Scientist: The target is a glutaredoxin family protein from Mycobacteriales: MPEITVYGRPGCGQCLATTQHLTRRGVPHAYVDVSADPAGVEVVTSLGYQALPVVVAGDVHWSGYRHTRLQRLAEIHATCPDLAVLEPAAIDYLAGDPDA

The starting minibinder is: SEIQQEFVRLFLKLADPEVAGEGLEEMFDAFENFSGKGRVRTLKRIYKRIVKSIKDEKKRKEFKKEFKIIFKKFLRMINQ

Co-folded model of the target and the binder:
């Protein structure tokens, strides 16, 4: 499982929902408070995002609380916990249409 | 916002995980796209869905009680 990082800020409801979802599913992740870490702001903006949270898992990233994507991330972690790099099929599954 | 965080904590504590996740996405969308009246309507719809999904009677009663407390806070905020 690649390292998962959540970029967020204090008082952010979507950030709380995102980190709590990952924690409840037992998915390890790092949390970066962009209000306290200018490098975190640069990561978020370099990826093209203007809103928080931003989740980065290897080559996959998104913004906002994305319930289905978090569920899929937890499924990959439970199935393949020792993979350091996401397979192309896992990347497609994770980033794909929530209804697929 | 602090009111959104209260709803997040409640939904994740007592609601069925899948229903809570879907409800939270609806709530966040409503707070971004609707006025206070639209947010009220959305929160009421989410409430009904979550209550129907909770099978444990004790948890369901607790959810109803806690939701009403937070919802009253929200109504005061939009009414000034």
């Amino acid at each position: 499982m690649p390292e998962i990082t959540v970029y967020g800020r204090p008082g952010c409801g979507q950030c709380l929902a995102t980190t709590q979802h990952l924690t409840r599913r037992g998915v390890p992740h790092a949390y970066v408070d962009v209000s306290a870490d200018p490098a975190g702001v640069e990561v978020v903006t370099s990826l093209g995002y203007q809103a928080l949270p931003v989740v980065v898992a290897g080559d996959v990233h998104w913004s906002g609380y994305r319930h289905t994507r978090l569920q899929r991330l937890a499924e990959i972690h439970a199935t393949c916990p020792d993979l350091a790099v996401l397979e192309p099929a896992a990347i497609d599954y994770l980033a794909g249409d929530p209804d697929a | 916002s602090e009111i959104q965080q209260e709803f997040v904590r409640l939904f994740l504590k007592l609601a069925d995980p899948e229903v809570a996740g879907e409800g939270l996405e609806e709530m966040f969308d409503a707070f971004e796209n609707f006025s206070g009246k639209g947010r009220v309507r959305t929160l009421k719809r989410i409430y009904k869905r979550i209550v129907k999904s909770i099978k444990d009677e004790k948890k369901r009663k607790e959810f109803k009680k806690e939701f009403k407390i937070i919802f009253k806070k929200f109504l005061r905020m939009i009414n000034q």

Colleague: All structures here are computed, and every effect on binding is a prediction from the modelled interface, not a measurement.

Scientist: What does Leu12Phe do in the binder's first helix?

Colleague: It is predicted to strengthen binding and becomes the current lead. Leucine lies against the target's Gln20, with its backbone hydrogen-bonded to Arg24. Phenylalanine keeps both and also packs against Ala17, His21 and Arg24. The flat ring probably covers this target helix better, although the binder's Glu25 loses some packing elsewhere.

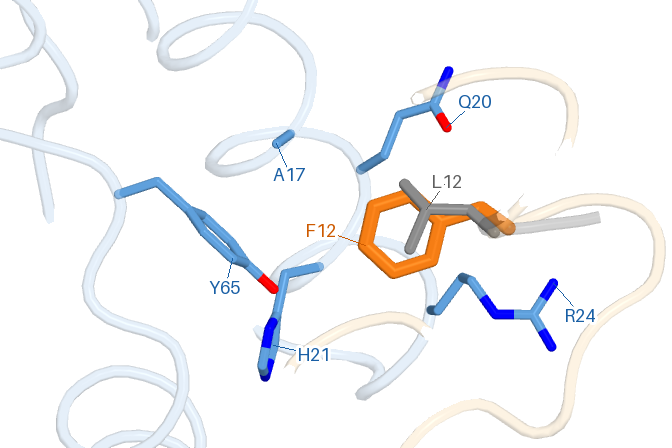
Leu12Phe near target Ala17, Gln20, His21 and Arg24, with the old side chain gray, the new one orange and target residues blue. Each close-up shows one of several predicted models, with close polar atoms joined by dashes; the discussion ignores those that don't recur across predictions.

Scientist: And Phe12Asn at the same spot?

Colleague: Expect a much weaker binder. No reliable bound arrangement emerges, so I can only infer that small, polar asparagine cannot replace the ring's nonpolar surface.

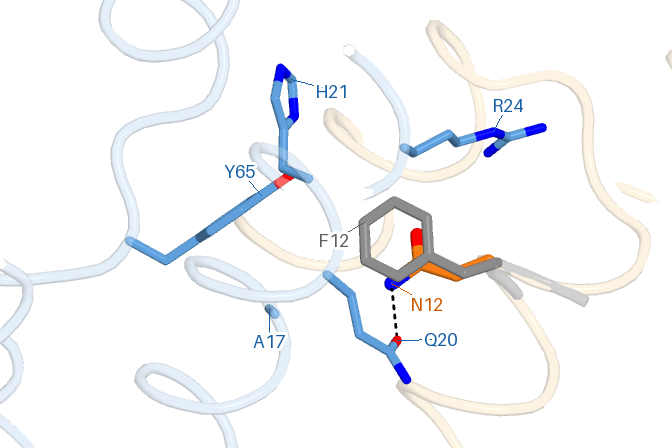
Phe12Asn with target Ala17, Gln20, His21 and Arg24.

Scientist: What about Lys72Asn, in the fourth helix?

Colleague: Predicted binding is essentially unchanged. Neither residue makes lasting contact with the target, and the current lead keeps lysine.

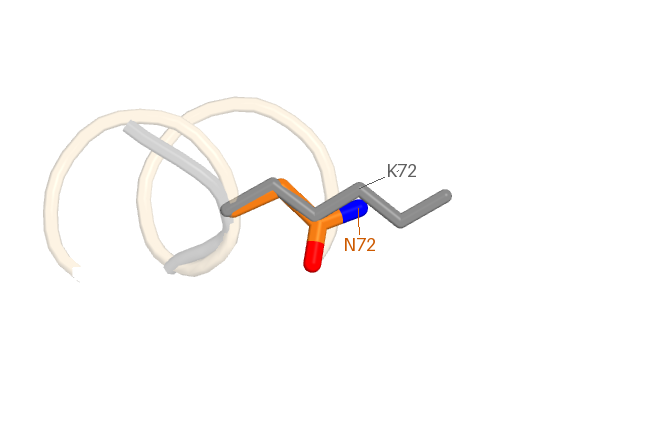
Lys72Asn, with no target residue near enough to draw.

Scientist: Glu22Lys reverses a charge in the second helix. What happens?

Colleague: It is expected to bind about as well, and is not kept. Both side chains rest against the target's His67, suggesting that the sign of the charge matters little.

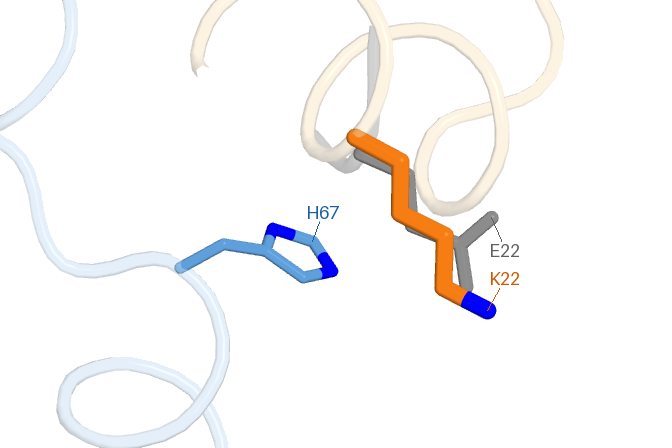
Glu22Lys beside target His67.

Scientist: And Glu22Ile?

Colleague: Again, no real shift in predicted binding, so Glu22 stays. Isoleucine only grazes the target's His67, while the binder's Glu25 regains packing there, which may compensate.

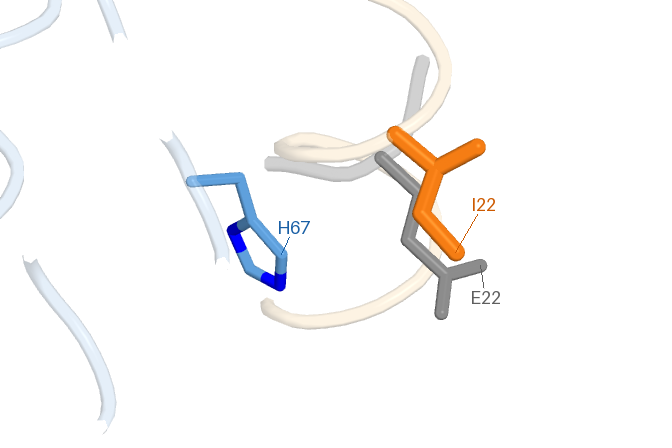
Glu22Ile beside target His67.

Scientist: How does Val8Ile fare, in the first helix?

Colleague: This variant is expected to be a stronger binder and takes over as the current lead. Valine contacts the target's Leu16 and Ala17. Isoleucine, one carbon larger, also reaches Gly13, plausibly filling space that glycine leaves open.

Contacts shift elsewhere too. The binder's Pro17 and Glu18 now meet the target's Arg25 and Gln71, respectively. Meanwhile, binder Ser1 and Gln5 let go of target Gly11, and binder Leu24 leaves target Tyr65, so the benefit may not be purely local.

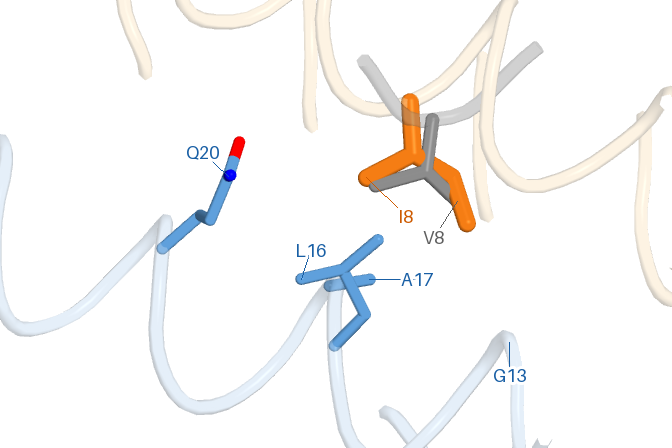
Val8Ile with target Gly13, Leu16, Ala17 and Gln20.

Scientist: What comes of Pro17Glu, in the second helix?

Colleague: It is predicted to weaken binding, so proline stays. Proline packs against the target's Arg24 and Arg25. Glutamate forms a salt bridge with Arg25 but gives up Arg24. Elsewhere, the binder's Arg9 and Glu18 lose their contacts, though its Leu24 recovers one. An exposed salt bridge competes with water and may not repay the lost packing.

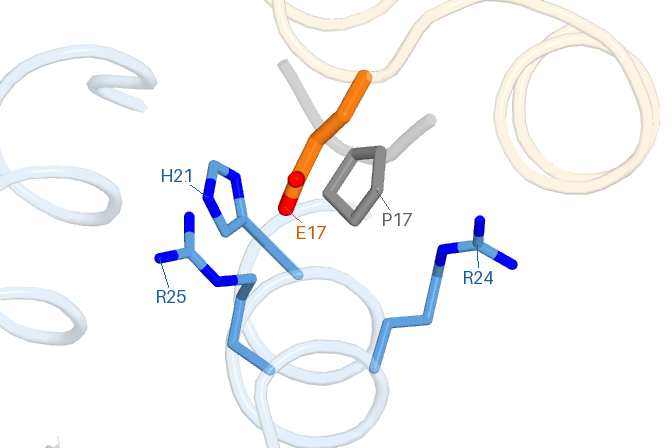
Pro17Glu near target His21, Arg24 and Arg25.

Scientist: Further along that helix, what about Phe28Gln?

Colleague: Binding is predicted to weaken sharply. Phenylalanine sits against the target's Gly13, Gln14, Ala17 and Tyr65, whereas glutamine leaves the complex without a convincing placement. The ring is probably an anchor that a flexible, polar side chain cannot replace.

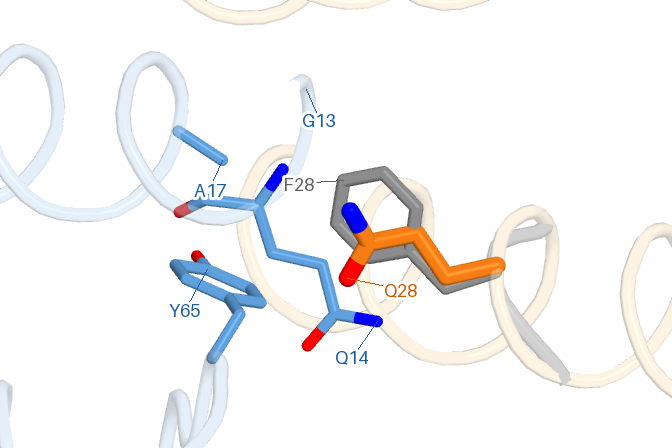
Phe28Gln laid onto the earlier design's pose, with target Gly13, Gln14, Ala17 and Tyr65.

Scientist: What does Phe12Trp do?

Colleague: That variant is expected to be a far weaker binder, and its position on the target is uncertain. Tryptophan may be too bulky for the space by the target's Ala17, Gln20, His21 and Arg24. Taken with leucine and asparagine, this suggests a nonpolar site with a size limit. Phe12 remains.

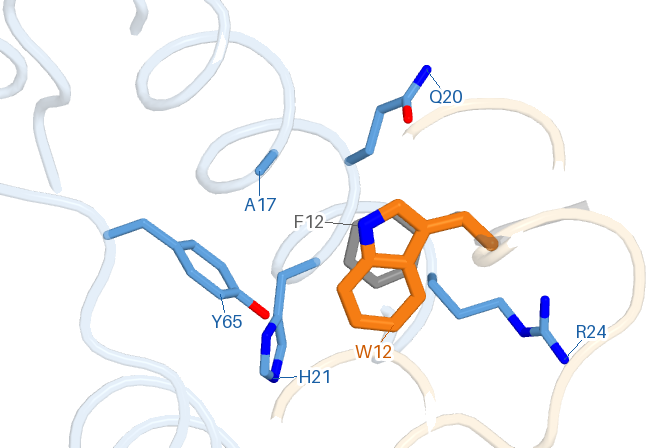
Phe12Trp with target Ala17, Gln20, His21 and Arg24.

Scientist: And Glu25Asn, in the second helix?

Colleague: It is predicted to weaken binding greatly. Glutamate packs against the target's Tyr65 and His67 and hydrogen-bonds to both the backbone and side chain of His67. Asparagine retains only the His67 packing. Being a carbon shorter, it probably cannot reach those hydrogen-bonding partners.

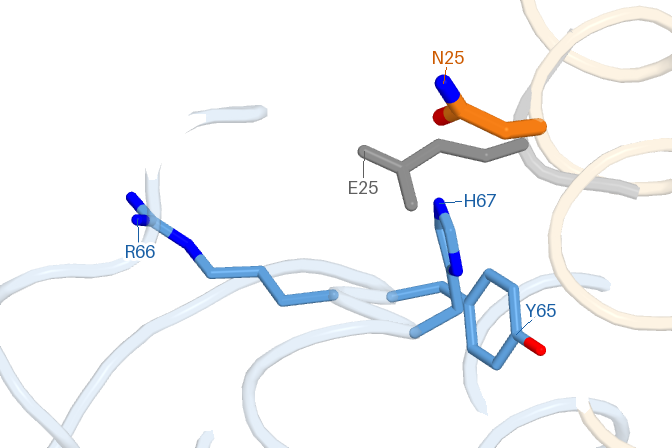
Glu25Asn near target Tyr65, Arg66 and His67.

Scientist: How about Pro17Val/Glu18Thr together?

Colleague: The pair is predicted to strengthen binding, and both changes enter the current lead. Valine keeps proline's contacts with the target's Arg24 and Arg25 and adds His21. Threonine trades glutamate's packing on target Gln71 for a hydrogen bond to Arg25. Wider nonpolar contact or the new bond could help, but since they arrive together, neither can take the credit.

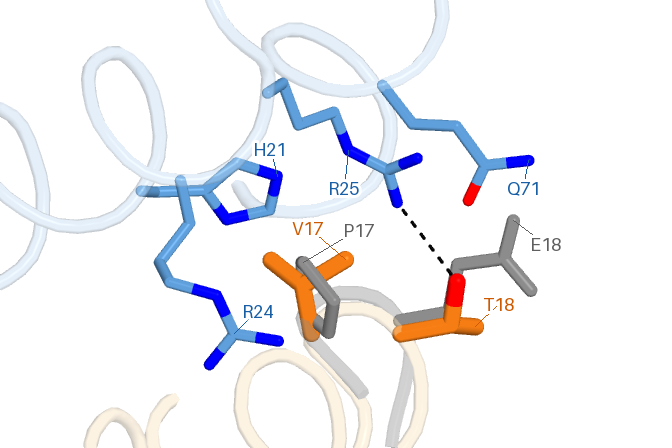
Pro17Val/Glu18Thr with target His21, Arg24, Arg25 and Gln71.

Scientist: What happens with Glu25Ile?

Colleague: A much weaker binder is expected, so it is dropped. Isoleucine still lies against the target's Tyr65 and His67, but its side chain cannot make glutamate's hydrogen bonds. As with asparagine, packing alone appears insufficient.

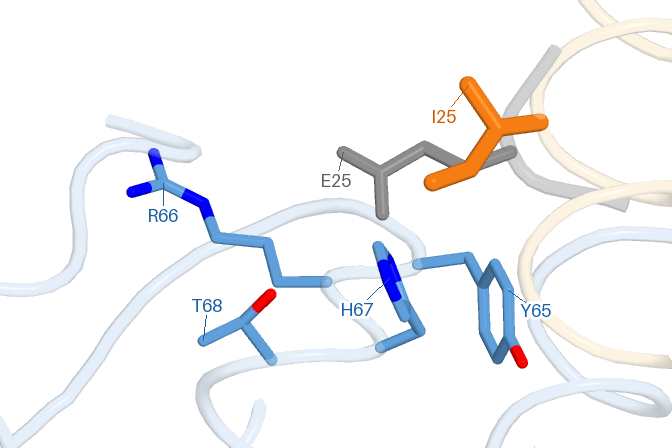
Glu25Ile near target Tyr65, Arg66, His67 and Thr68.

Scientist: And Glu22Ala?

Colleague: This change is predicted to weaken binding substantially, and Glu22 is retained. Alanine hardly reaches the target's His67. The binder's Thr18 also loses its bond to target Arg25, and binder Glu25 slips off target Tyr65, although binder Gln5 gains a hydrogen bond to the target's Gly11 backbone.

Isoleucine was tolerated in an earlier lead with similarly faint contact, so His67 alone does not explain this. Some bulk here may help seat the helix.

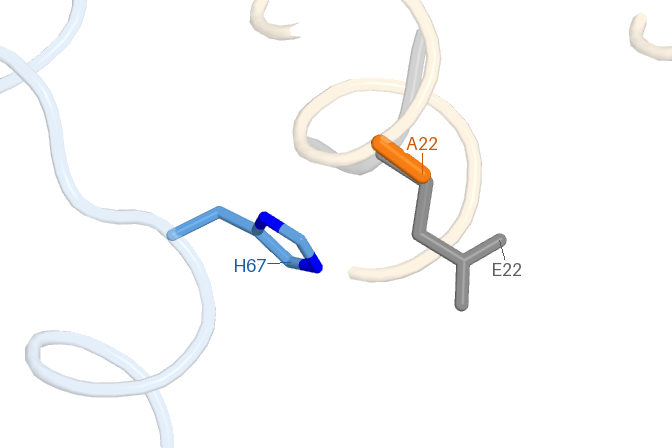
Glu22Ala beside target His67.

Scientist: What about Glu25Gln?

Colleague: Glutamine is expected to give a stronger binder, making this the current lead. It preserves the packing on the target's Tyr65 and His67 and the bond to the His67 backbone. The bond to the histidine side chain gives way to one with the Tyr65 backbone. Glutamine has glutamate's reach, but its amide can donate hydrogen bonds as well as accept them, which probably suits this stretch of backbone.

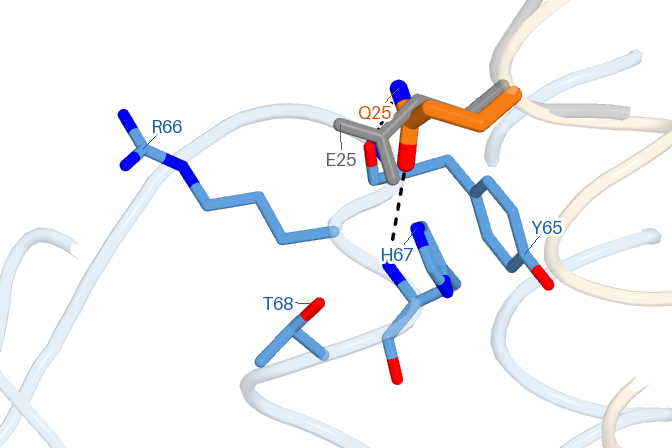
Glu25Gln near target Tyr65, Arg66, His67 and Thr68.

Scientist: Back in the first helix, what does Arg9Ala do?

Colleague: Predicted binding stays about level, and arginine is kept. Its packing on the target's Leu16 disappears and alanine merely brushes Gln20, so that packing seems dispensable.

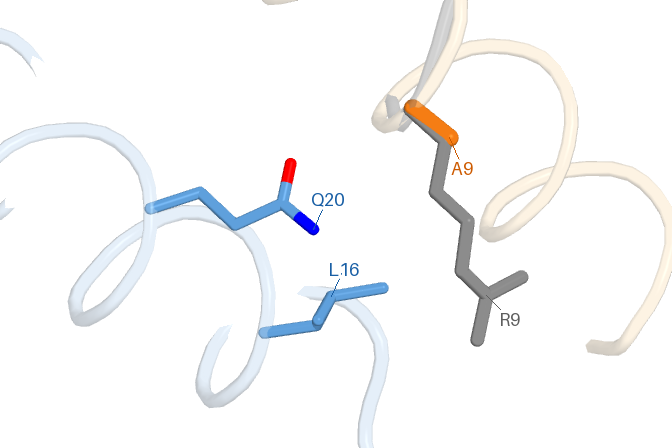
Arg9Ala with target Leu16 and Gln20.

Scientist: And Thr18Lys?

Colleague: It should bind much like the current lead, according to the prediction, so threonine stays. Lysine loses the hydrogen bond to the target's Arg25 and only skims that residue and Gln71. The bond therefore looks optional.

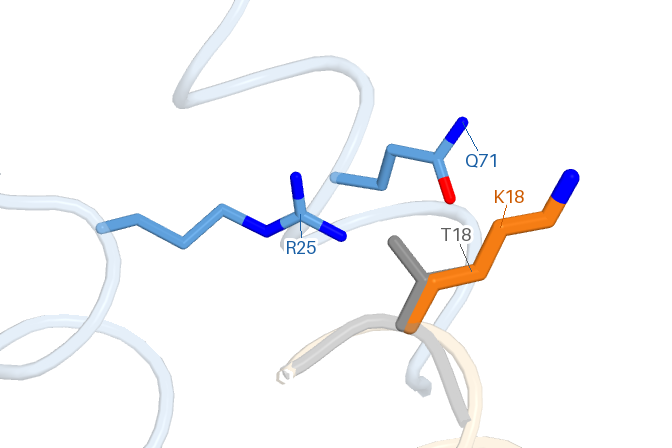
Thr18Lys near target Arg25 and Gln71.

Scientist: What about Gln5Ala?

Colleague: No appreciable difference in binding is predicted, and the change is not adopted. Glutamine leans on the target's Leu16, while alanine scarcely meets it, suggesting another minor contact.

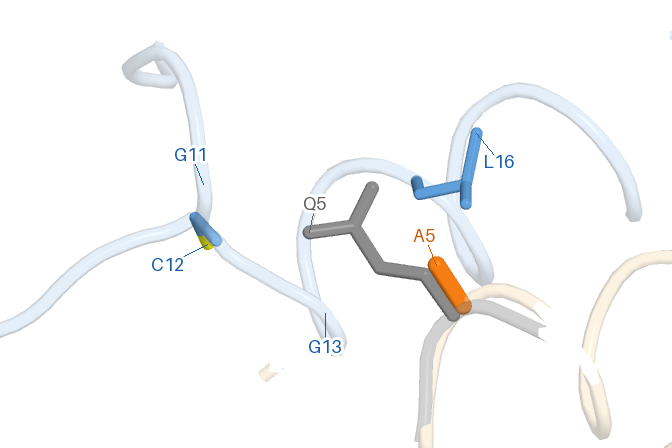
Gln5Ala near target Gly11, Cys12, Gly13 and Leu16.

Scientist: Which design comes out best overall?

Colleague: The one carrying Val8Ile/Leu12Phe/Pro17Val/Glu18Thr/Glu25Gln. It has a confidently modelled interface and is expected to be a far stronger binder than the start.

Its sequence is: SEIQQEFIRLFFKLADVTVAGEGLQEMFDAFENFSGKGRVRTLKRIYKRIVKSIKDEKKRKEFKKEFKIIFKKFLRMINQ

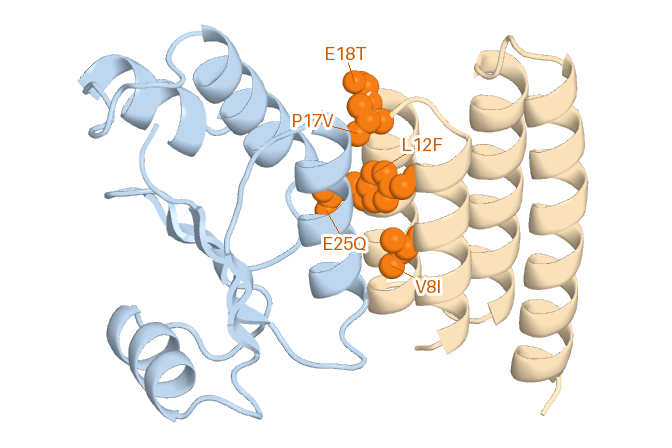
The whole final complex, with the target pale blue, the binder pale orange and side chains that differ from the start as orange spheres.

Scientist: So what does this target want from a binder?

Colleague: The predictions favor well-fitted nonpolar side chains along the target helix from Gly13 to Arg25. On the binder, that means isoleucine at 8, phenylalanine at 12 and 28, and valine at 17, though valine is only assessed alongside Thr18. At binder position 25 they favor glutamine, long and polar enough to bond with the backbone of the target's Tyr65 and His67.

Binder position 22 seems to need some bulk but no particular charge, while 5, 9, 18 and 72 tolerate the changes tried. The predictions argue against asparagine or tryptophan at 12, glutamate at 17, alanine at 22, glutamine at 28, and shorter or nonpolar side chains at 25.